# Side-chain recognition between a minibinder and a SpoVG family protein

The starting design was a 92-residue minibinder that rested a helix and the edge of a β-sheet against its target, a bacterial SpoVG family protein.

Target sequence: MVVKILPNDSGNPPGKLADAELHFDQEPLAGLKLIGFAVWERRGKPGRNVTFPARQYSVNGERRSFALLRPVTELTAQERLRELILAAYADHEADVAVAK

Starting binder sequence: SEEEEQRLVEHLVKELARVMLTLMLGSPEKVRDKRAVVDAGVVMEGGRPIIELFIRFGKYNLFVPLPADKSGPALRTMLRVLSKPQRYELIL

Predicted structure:
């Protein structure tokens, strides 16, 4: 599985550094990809944040939210995927800084 | 055939659920032989189809969006089957 970084060169929305995609490269999922991840600068704080794809839904007329890797009680799962995406973004930054 | 296509799509949904939950939980042992419910369907965004999986696994709710533009045979088959919303009850 490979993380693809799509830089936000337009600057819109403000604060978004990149979109990110997860590309599957092993069977049976080879050729599929997941979209909707984003890397954000933190306002007034060091470091970066990652947002995950999310979709709202209704249960008995009340809106609820589905989000990729949004565990109710276990934040460590989100931390691992967040670290993977941030590492990919850091590699992208290094490549851009070193002119190919 | 339609039956072959339905089996392929269920297999792909199962593998997606296994991979994503393994990434979320950190090990395949936390996922193996456990039940998940996946609601799957297709929406249009900006004129392009997006396959959407909504995975329930214990306390977890996961959204897995797969764009279908520039699709290969697997994605086209998923689009055909999931054009009607499906629910999969799986043992991972």
């Amino acid at each position: 599985m490979v993380v693809k970084i799509l830089p936000n060169d337009s600057g819109n929305p403000p604060g978004k550094l990149a979109d990110a995609e997860l590309h599957f490269d092993q069977e049976p999922l080879a050729g599929l990809k997941l979209i909707g991840f984003a890397v954000w600068e933190r306002r007034g704080k060091p470091g970066r944040n990652v947002t995950f794809p999310a979709r709202q839904y209704s249960v008995n007329g009340e809106r609820r939210s589905f989000a990729l890797l949004r565990p109710v009680t276990e934040l460590t799962a989100q931390e691992r995927l967040r670290e993977l995406i941030l590492a990919a973004y850091a590699d992208h930054e290094a490549d851009v800084a070193v002119a190919k | 055939s339609e039956e072959e296509e339905q089996r392929l799509v269920e297999h792909l949904v199962k593998e997606l659920a296994r991979v994503m939950l393994t990434l979320m939980l950190g090990s395949p042992e936390k996922v193996r032989d456990k039940r998940a419910v996946v609601d799957a369907g297709v929406v249009m965004e900006g004129g392009r189809p997006i396959i959407e999986l909504f995975i329930r696994f214990g306390k977890y709710n996961l959204f897995v969006p797969l764009p279908a533009d520039k699709s290969g045979p697997a994605l086209r088959t998923m689009l055909r089957v999931l054009s009607k919303p499906q629910r999969y009850e799986l043992i991972l």

The binder's first helix lay across a largely nonpolar patch that included target Phe24, Pro28, Leu29 and Leu34. Its third strand ran from target Glu74 past Leu69 and Phe66 to Ile35 and Lys33, while Glu45 and Glu52, on its other strands, formed salt bridges with target Arg55. Every structure and binding outcome described here was computed rather than measured. Each variant was made from, and compared with, the best design so far, called the reference.

## 1. Glu15Leu, Phe54Asn and Lys59Phe

Following Glu15Leu, Phe54Asn and Lys59Phe, the complex showed greatly impaired predicted binding. In the reference, binder Glu15 lay against target Pro28 and Leu29, binder Phe54 covered target Arg55 and Phe66, and the binder's loop residue Lys59 grazed target Thr73. The variant could not be placed reliably. Trading an aromatic ring for a small amide may have cost packing, but no single mutation could be blamed.

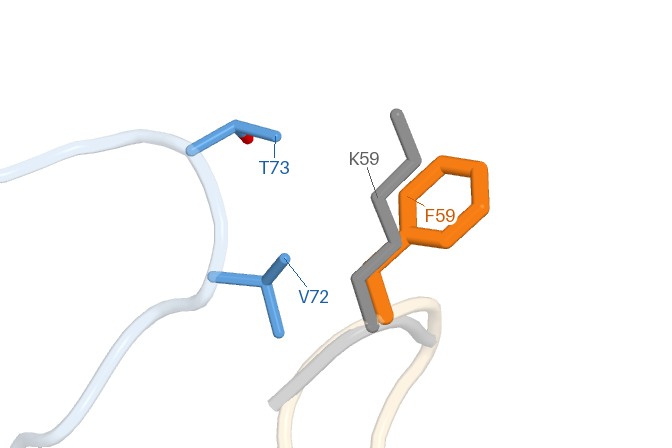
Lys59Phe near target Val72 and Thr73, overlaid on the reference pose, with the old side chain gray, the new one orange and target residues blue. Dashes in these pictures mark polar contacts in a single prediction; some don't hold up in repeat predictions, and the text doesn't count them.

## 2. Leu23Val and Phe63Tyr

With Leu23Val and Phe63Tyr, the binder was predicted to be far looser than the reference. Leu23, in its first helix, had touched target Met1, and Phe63, on its third strand, had sat among target Pro53, Ala54, Arg55 and Phe66. No dependable arrangement emerged for the variant. Valine is shorter than leucine and less suited to a helix, which offered a possible explanation, although it was not tested alone.

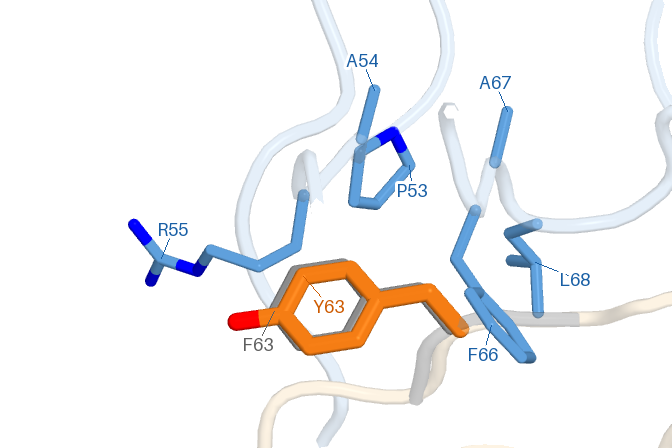
Phe63Tyr overlaid on the reference pose, beside target Pro53, Ala54, Arg55 and Phe66.

## 3. Phe54Ile and Phe63Ser

In models of the complex, the Phe54Ile and Phe63Ser variant bound much less favorably than the reference. Both binder rings had rested on target Arg55 and Phe66 from neighboring strands. The new contacts were uncertain, but isoleucine and the much smaller serine probably could not replace the broad surface the rings had offered together.

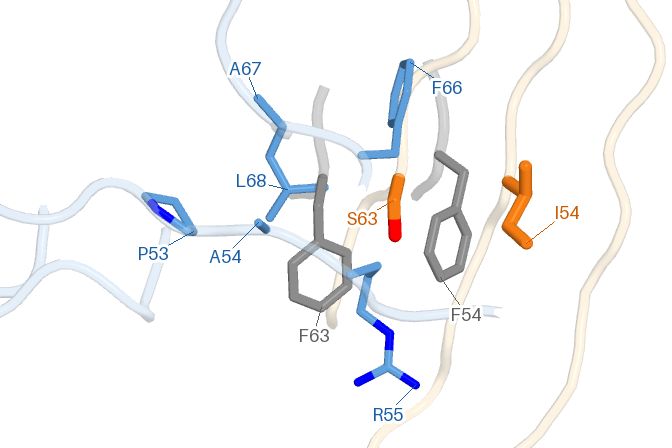
Phe63Ser and Phe54Ile with target Pro53, Arg55, Phe66 and their neighbors.

## 4. Met24Thr

What Met24Thr did was sharply reduce predicted binding. The methionine had reached from the binder's first helix to target Leu69, whereas the threonine variant had no well-defined position on the target. A short, polar, β-branched side chain presumably served this helical site poorly, lacking both reach and nonpolar surface.

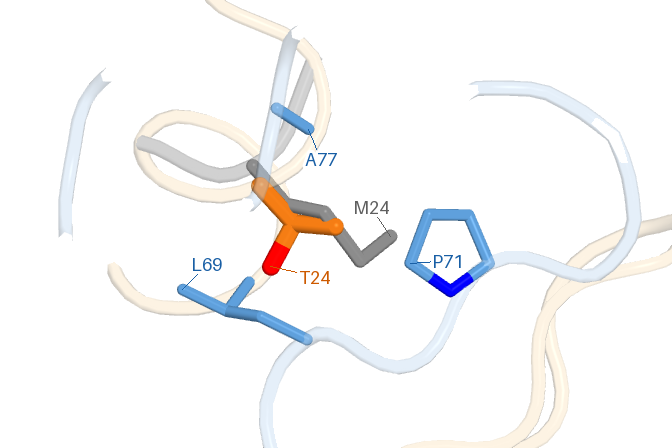
Met24Thr overlaid on the reference pose, near target Leu69, Pro71 and Ala77.

## 5. Tyr60Arg

The essential point about Tyr60Arg was that it greatly weakened the modelled interaction. The tyrosine, on the binder's third strand, had formed a hydrogen bond with target Glu74. Arginine could in principle pair with that carboxylate, but no trustworthy pose was obtained. The result suggested that the ring's shape or the placement of its hydroxyl mattered more than complementary charge.

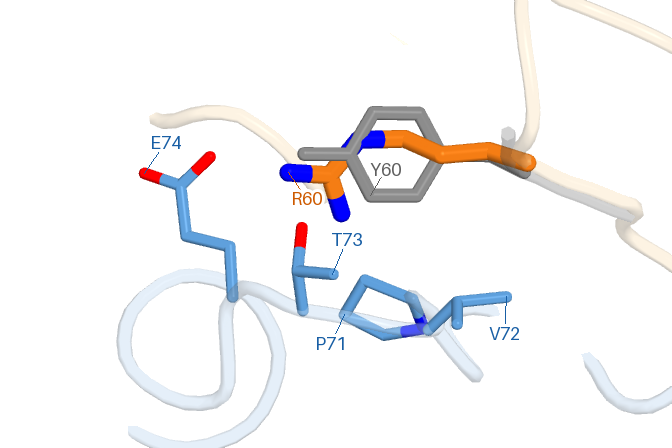
Tyr60Arg overlaid on the reference pose, beside target Pro71 through Glu74.

## 6. Leu16Trp, Met24Phe and Asn61Val

The binder with Leu16Trp, Met24Phe and Asn61Val was expected to bind less avidly than the reference. Binder Leu16 had fitted against target Phe24 and Leu29, while binder Met24 and Asn61 had met target Leu69 and Phe66, respectively. Tryptophan may have been too bulky for its site, but the variant's placement was too uncertain to tell.

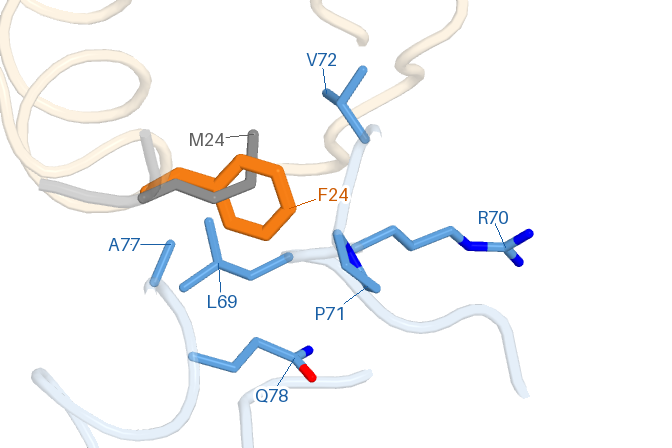
Met24Phe with target Leu69 through Val72, Ala77 and Gln78.

## 7. Leu16Phe, Phe54His and Phe63Tyr

Following Leu16Phe, Phe54His and Phe63Tyr, predicted binding was essentially unchanged. Binder Phe16 added target Leu34 to the leucine's contacts, while binder His54 made no lasting contact. Binder Tyr63 left the phenylalanine's site and formed backbone hydrogen bonds with target Leu68 and Leu69, and binder Pro65 lost its hold on target Ile35 and Pro53. Gains and losses apparently offset each other, and the starting design remained the reference.

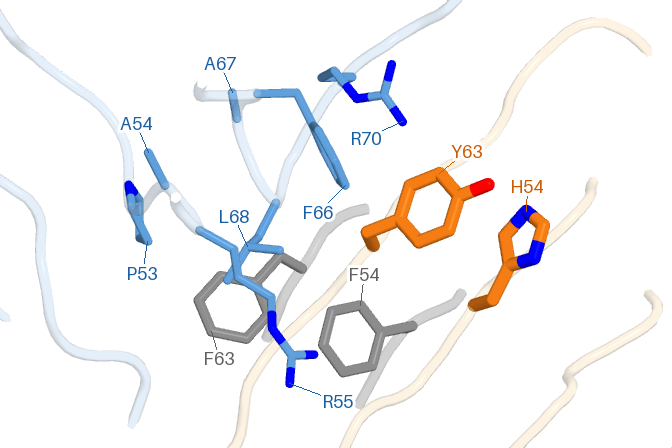
Phe63Tyr and Phe54His among target residues including Arg55, Phe66, Leu68 and Arg70.

## 8. Leu16Met and Phe63Tyr

With Leu16Met and Phe63Tyr, the binder was predicted to be tighter, and it became the reference. Both residues kept their predecessors' target partners: Phe24 and Leu29 for the methionine, and Pro53, Ala54, Arg55 and Phe66 for the tyrosine. Elsewhere, binder Met20 gained target Leu22, while binder Met24 and Leu66 lost target Leu69 and Leu32. These contacts did not clearly explain the gain or assign it to either mutation.

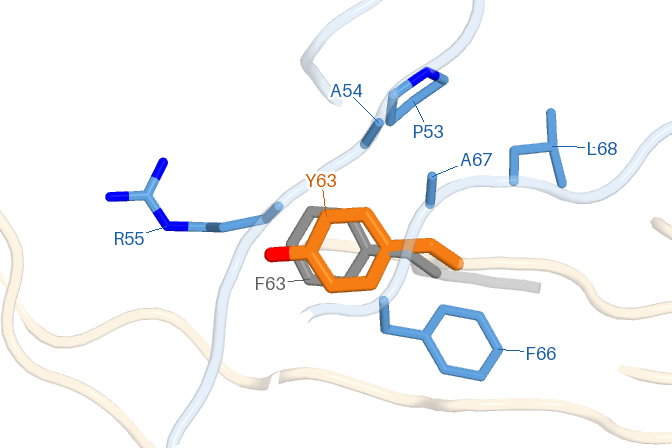
Phe63Tyr with target Pro53 through Arg55 and Phe66 through Leu68.

## 9. Met20Ile, Met24Tyr and Gly72Arg

In the computed complex, the Met20Ile, Met24Tyr and Gly72Arg variant bound more favorably, and all three mutations were carried forward. Binder Ile20 gave up the methionine's packing against target Leu22 and Leu34. Binder Met24 had by now settled against target Phe52, with a backbone hydrogen bond to Gln78; the tyrosine instead lay against target Phe52 and Leu81.

In a binder loop, Arg72 reached target Ala30 and Gly31, where glycine had made no stable contact. Extending the interface there may have helped, though the contributions were not separated.

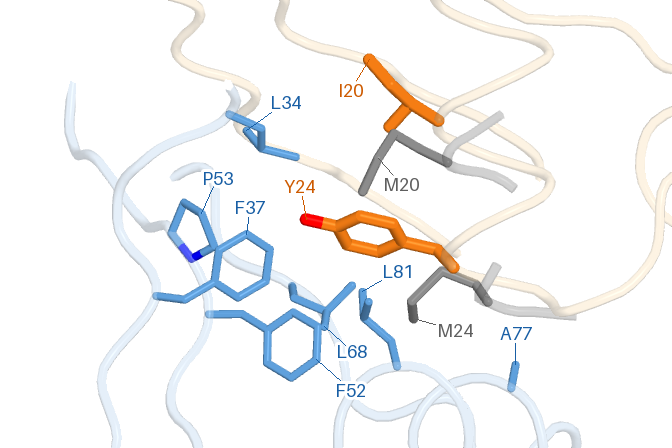
Met24Tyr and Met20Ile among target residues including Leu34, Phe52, Leu68 and Leu81.

## 10. Pro67Glu

The effect of Pro67Glu was to boost predicted binding, and this variant became the reference. The glutamate, on the binder's third strand, preserved the proline's packing against target Lys33 and Ile35 and added both a backbone hydrogen bond and a salt bridge to Lys33. Proline has no amide hydrogen to donate, so replacing it plausibly let the two strands pair more fully. The binder's first helix also regained contacts with target Phe24, Pro28 and Leu29, although its Tyr24 left target Phe52 and Leu81.

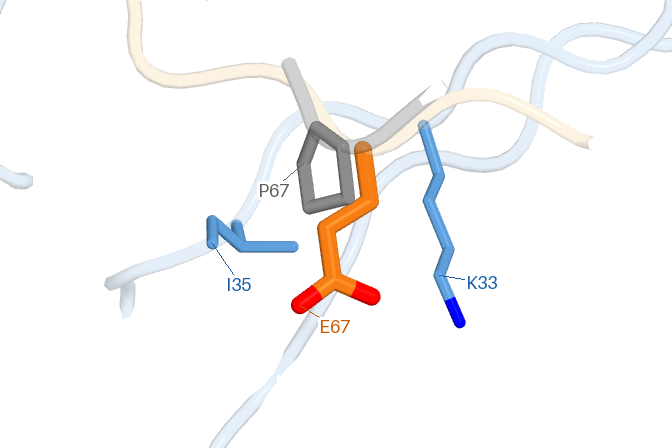
Pro67Glu beside target Lys33 and Ile35.

## 11. Ile20Met and Val43Asp

The point to note about Ile20Met and Val43Asp was that they left the modelled interaction about the same. Binder Met20 rested on target Leu34, which isoleucine had only brushed, and Asp43, on the binder's first strand, turned a marginal contact with target Arg55 into a salt bridge. That arginine already paired with binder Glu52, so another carboxylate may have had little to add. Neither mutation was kept.

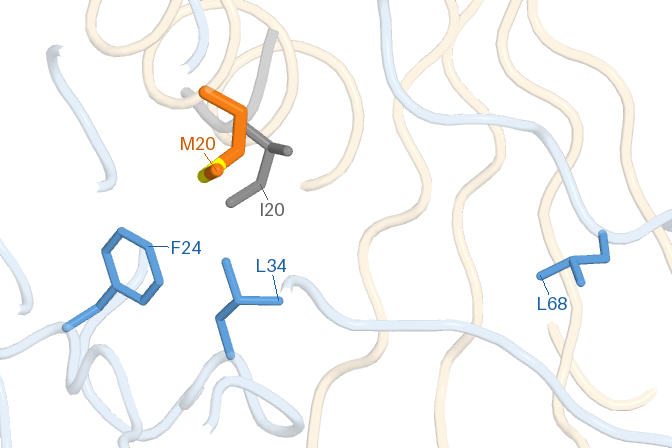
Ile20Met near target Phe24, Leu34 and Leu68.

## 12. His11Phe and Glu52Asp

The binder with His11Phe and Glu52Asp was expected to bind about as avidly as the reference, which was retained. In the binder's first helix, one ring replaced another against target Pro28. Binder Asp52 kept the salt bridge to target Arg55 but lost the longer glutamate's packing. New polar contacts from binder Glu45 and Tyr63 to the same arginine brought no evident net benefit.

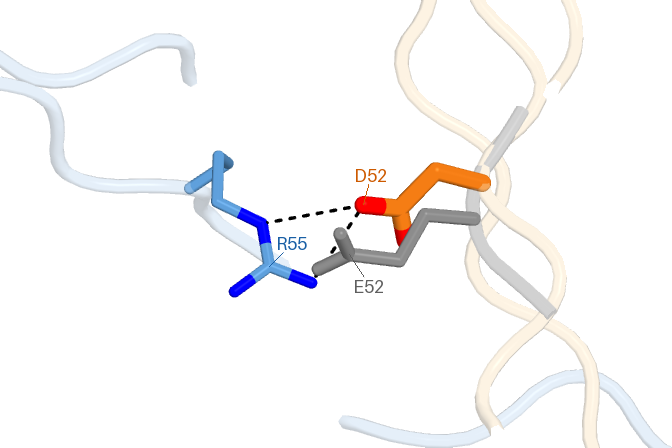
Glu52Asp beside target Arg55.

## 13. Val64Leu

Following Val64Leu, the complex showed practically unchanged predicted binding, and the reference stood. Leucine, on the binder's third strand, met target Leu34 just as valine had, while binder Ile50 and Glu52 lost packing against target Ile35 and Arg55. In this setting the larger side chain found no additional partner.

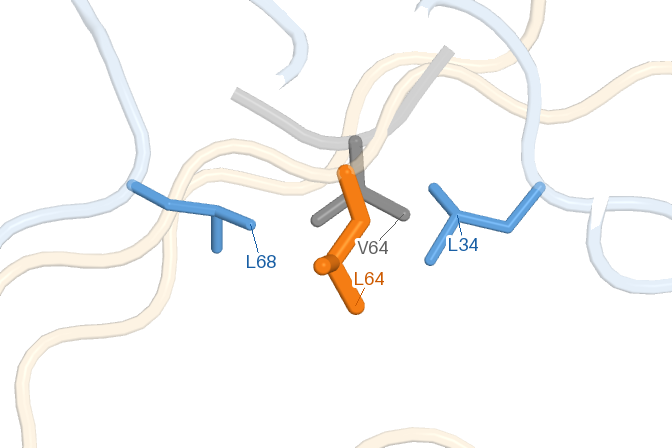
Val64Leu with target Leu34 and Leu68.

## 14. Met16Ile and Tyr24Phe

With Met16Ile and Tyr24Phe, the binder was predicted to be on par with the reference and was not adopted. Binder Ile16 held target Leu29 and Leu32 but lost target Phe24. In the reference, binder Tyr24 lay against target Ala77 and Gln78 and hydrogen-bonded to the backbone of Arg70; phenylalanine instead touched target Pro71, Val72 and Ala77. The hydrogen bond therefore appeared dispensable, or replaceable by nonpolar contact.

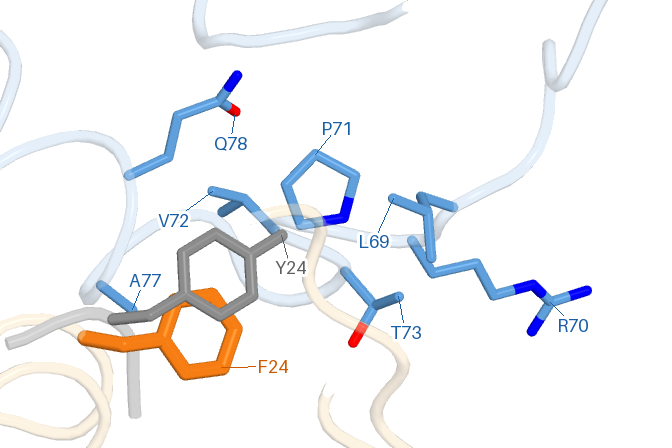
Tyr24Phe among target residues including Arg70, Pro71, Val72, Ala77 and Gln78.

## 15. Tyr24Met and Val64Leu

In models of the complex, the Tyr24Met and Val64Leu variant bound more favorably, and it became the reference. Binder Met24 exchanged the tyrosine's contacts with target Arg70, Ala77 and Gln78 for packing against Leu69, and binder Leu64 now reached target Leu68 as well as Leu34.

Because Val64Leu alone had been neutral on the same reference, the gain appeared to require the methionine, by itself or together with the leucine. A flexible chain in place of a rigid ring may have let both residues settle against the target's adjacent leucines.

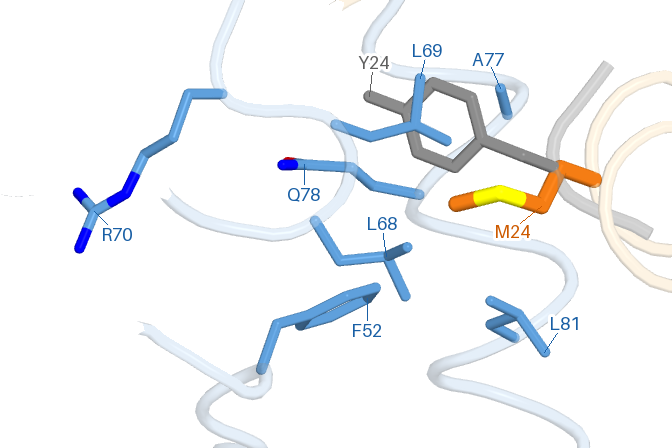
Tyr24Met among target residues including Leu68, Leu69, Arg70, Ala77 and Gln78.

## 16. Met16Leu and Tyr63Phe

What Met16Leu and Tyr63Phe did was leave predicted binding much as it was, so the reference stayed. Binder Leu16 kept target Phe24, Leu29 and Leu32, and binder Phe63 kept target Pro53, Ala54 and Arg55 while losing Phe66. These mutations reversed those of variant 8 at no clear cost, suggesting that the earlier advantage depended on the surrounding sequence.

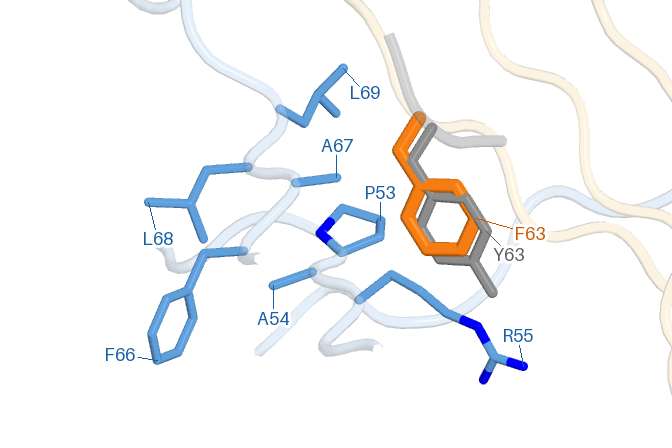
Tyr63Phe with target Pro53 through Arg55 and Phe66 through Leu69.

## 17. Leu66Tyr

The main point about Leu66Tyr was that it left the computed strength of the interaction about the same. On the binder's third strand, leucine had touched target Leu34, and tyrosine spread across Leu32 and Lys33 as well. However, binder His11, Met16 and Tyr60 lost contact with target Pro28, Phe24 and Leu69, respectively. The larger ring seemed merely to redistribute packing, and it was not kept.

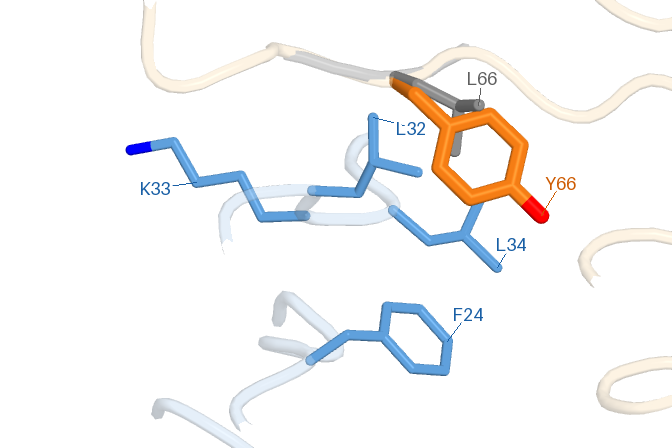
Leu66Tyr with target Phe24, Leu32, Lys33 and Leu34.

## 18. Leu64Val and Glu67Ser

The binder with Leu64Val and Glu67Ser was expected to bind about as avidly as the reference and did not replace it. Binder Val64 lost target Leu68. Binder Ser67 lost the salt bridge and the packing against target Lys33 and Ile35, yet retained the backbone hydrogen bond to Lys33. This suggested that the benefit of Pro67Glu owed more to an available backbone amide than to negative charge.

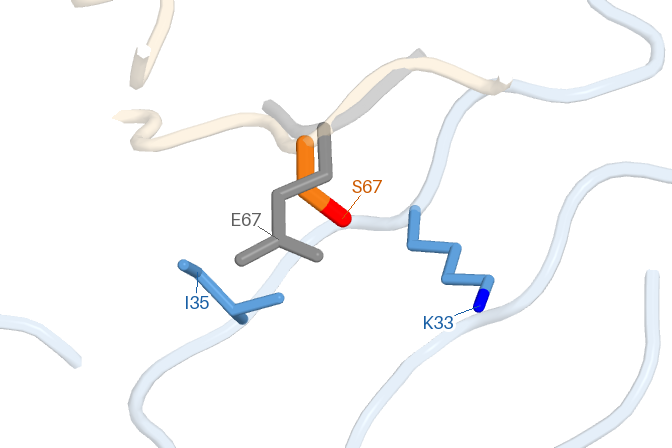
Glu67Ser beside target Lys33 and Ile35.

## 19. His11Arg and Asn61Val

Following His11Arg and Asn61Val, predicted binding was little changed, and neither mutation was retained. Binder Arg11 only skimmed target Pro28, on which histidine had rested, while binder Val61 preserved the asparagine's contact with target Phe66. Binder Met24, Tyr60 and Leu62 all lost packing against target Leu69, so the contacts did not explain the absence of a penalty.

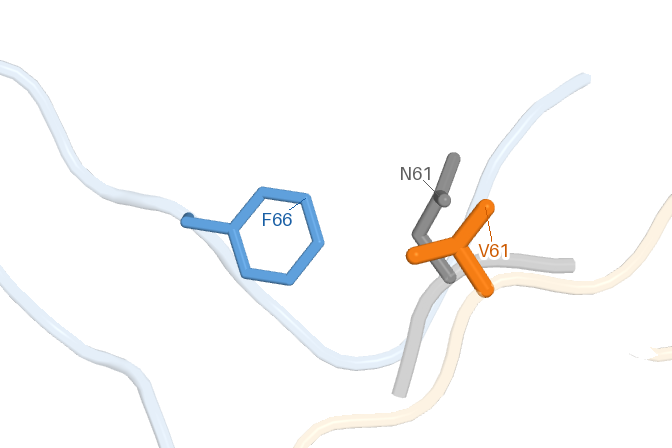
Asn61Val beside target Phe66.

## The final design and what the target favors

The best design overall was variant 15, with a confidently modelled interface and far better predicted binding than the start. It carried Leu16Met, Met20Ile, Phe63Tyr, Val64Leu, Pro67Glu and Gly72Arg.

Final binder sequence: SEEEEQRLVEHLVKEMARVILTLMLGSPEKVRDKRAVVDAGVVMEGGRPIIELFIRFGKYNLYLPLEADKSRPALRTMLRVLSKPQRYELIL

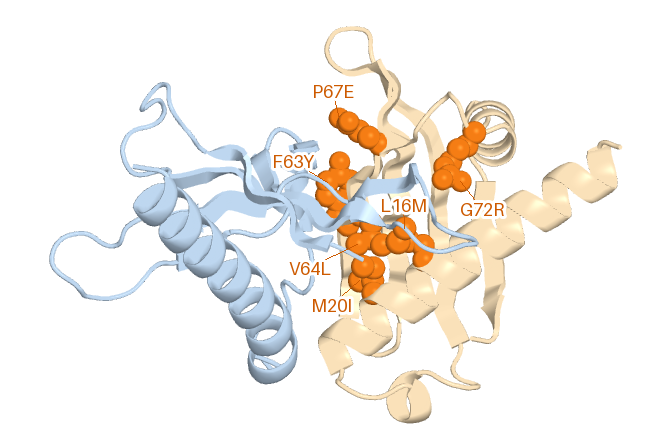
The whole final complex, with the target pale blue, the binder pale orange and side chains that differ from the start as orange spheres.

The predictions favored a binder that paired its third strand with the target's backbone and surrounded that pairing with nonpolar packing. Binder Pro65, Glu67 and the adjoining loop residue Asp69 made backbone hydrogen bonds with target Ile35, Lys33 and Gly31. Binder position 67 seemed chiefly to need an amide hydrogen, which glutamate and serine both supplied. Nearby, binder Arg72 reached target Glu27 and Ala30, although its own contribution was never isolated.

In the binder's first helix, the models favored a medium-sized hydrophobic residue at position 16, facing target Phe24, Leu29 and Leu32. At binder position 24 they preferred methionine, accompanied by leucine at 64, though aromatic rings could be accommodated. On the binder's sheet, they favored aromatic residues at 54 and 63 over target Arg55 and Phe66, with phenylalanine or tyrosine serving at 63, and a tyrosine at binder position 60 facing target Glu74.

The clearest binder residues to avoid were threonine at 24, arginine at 60 and proline at 67. Removing both rings at 54 and 63 was also strongly disfavored, while tryptophan at 16 and valine at 23 were suspect only from combined mutations. Further polar contacts to target Arg55, or more bulk at binder position 66, brought no predicted gain.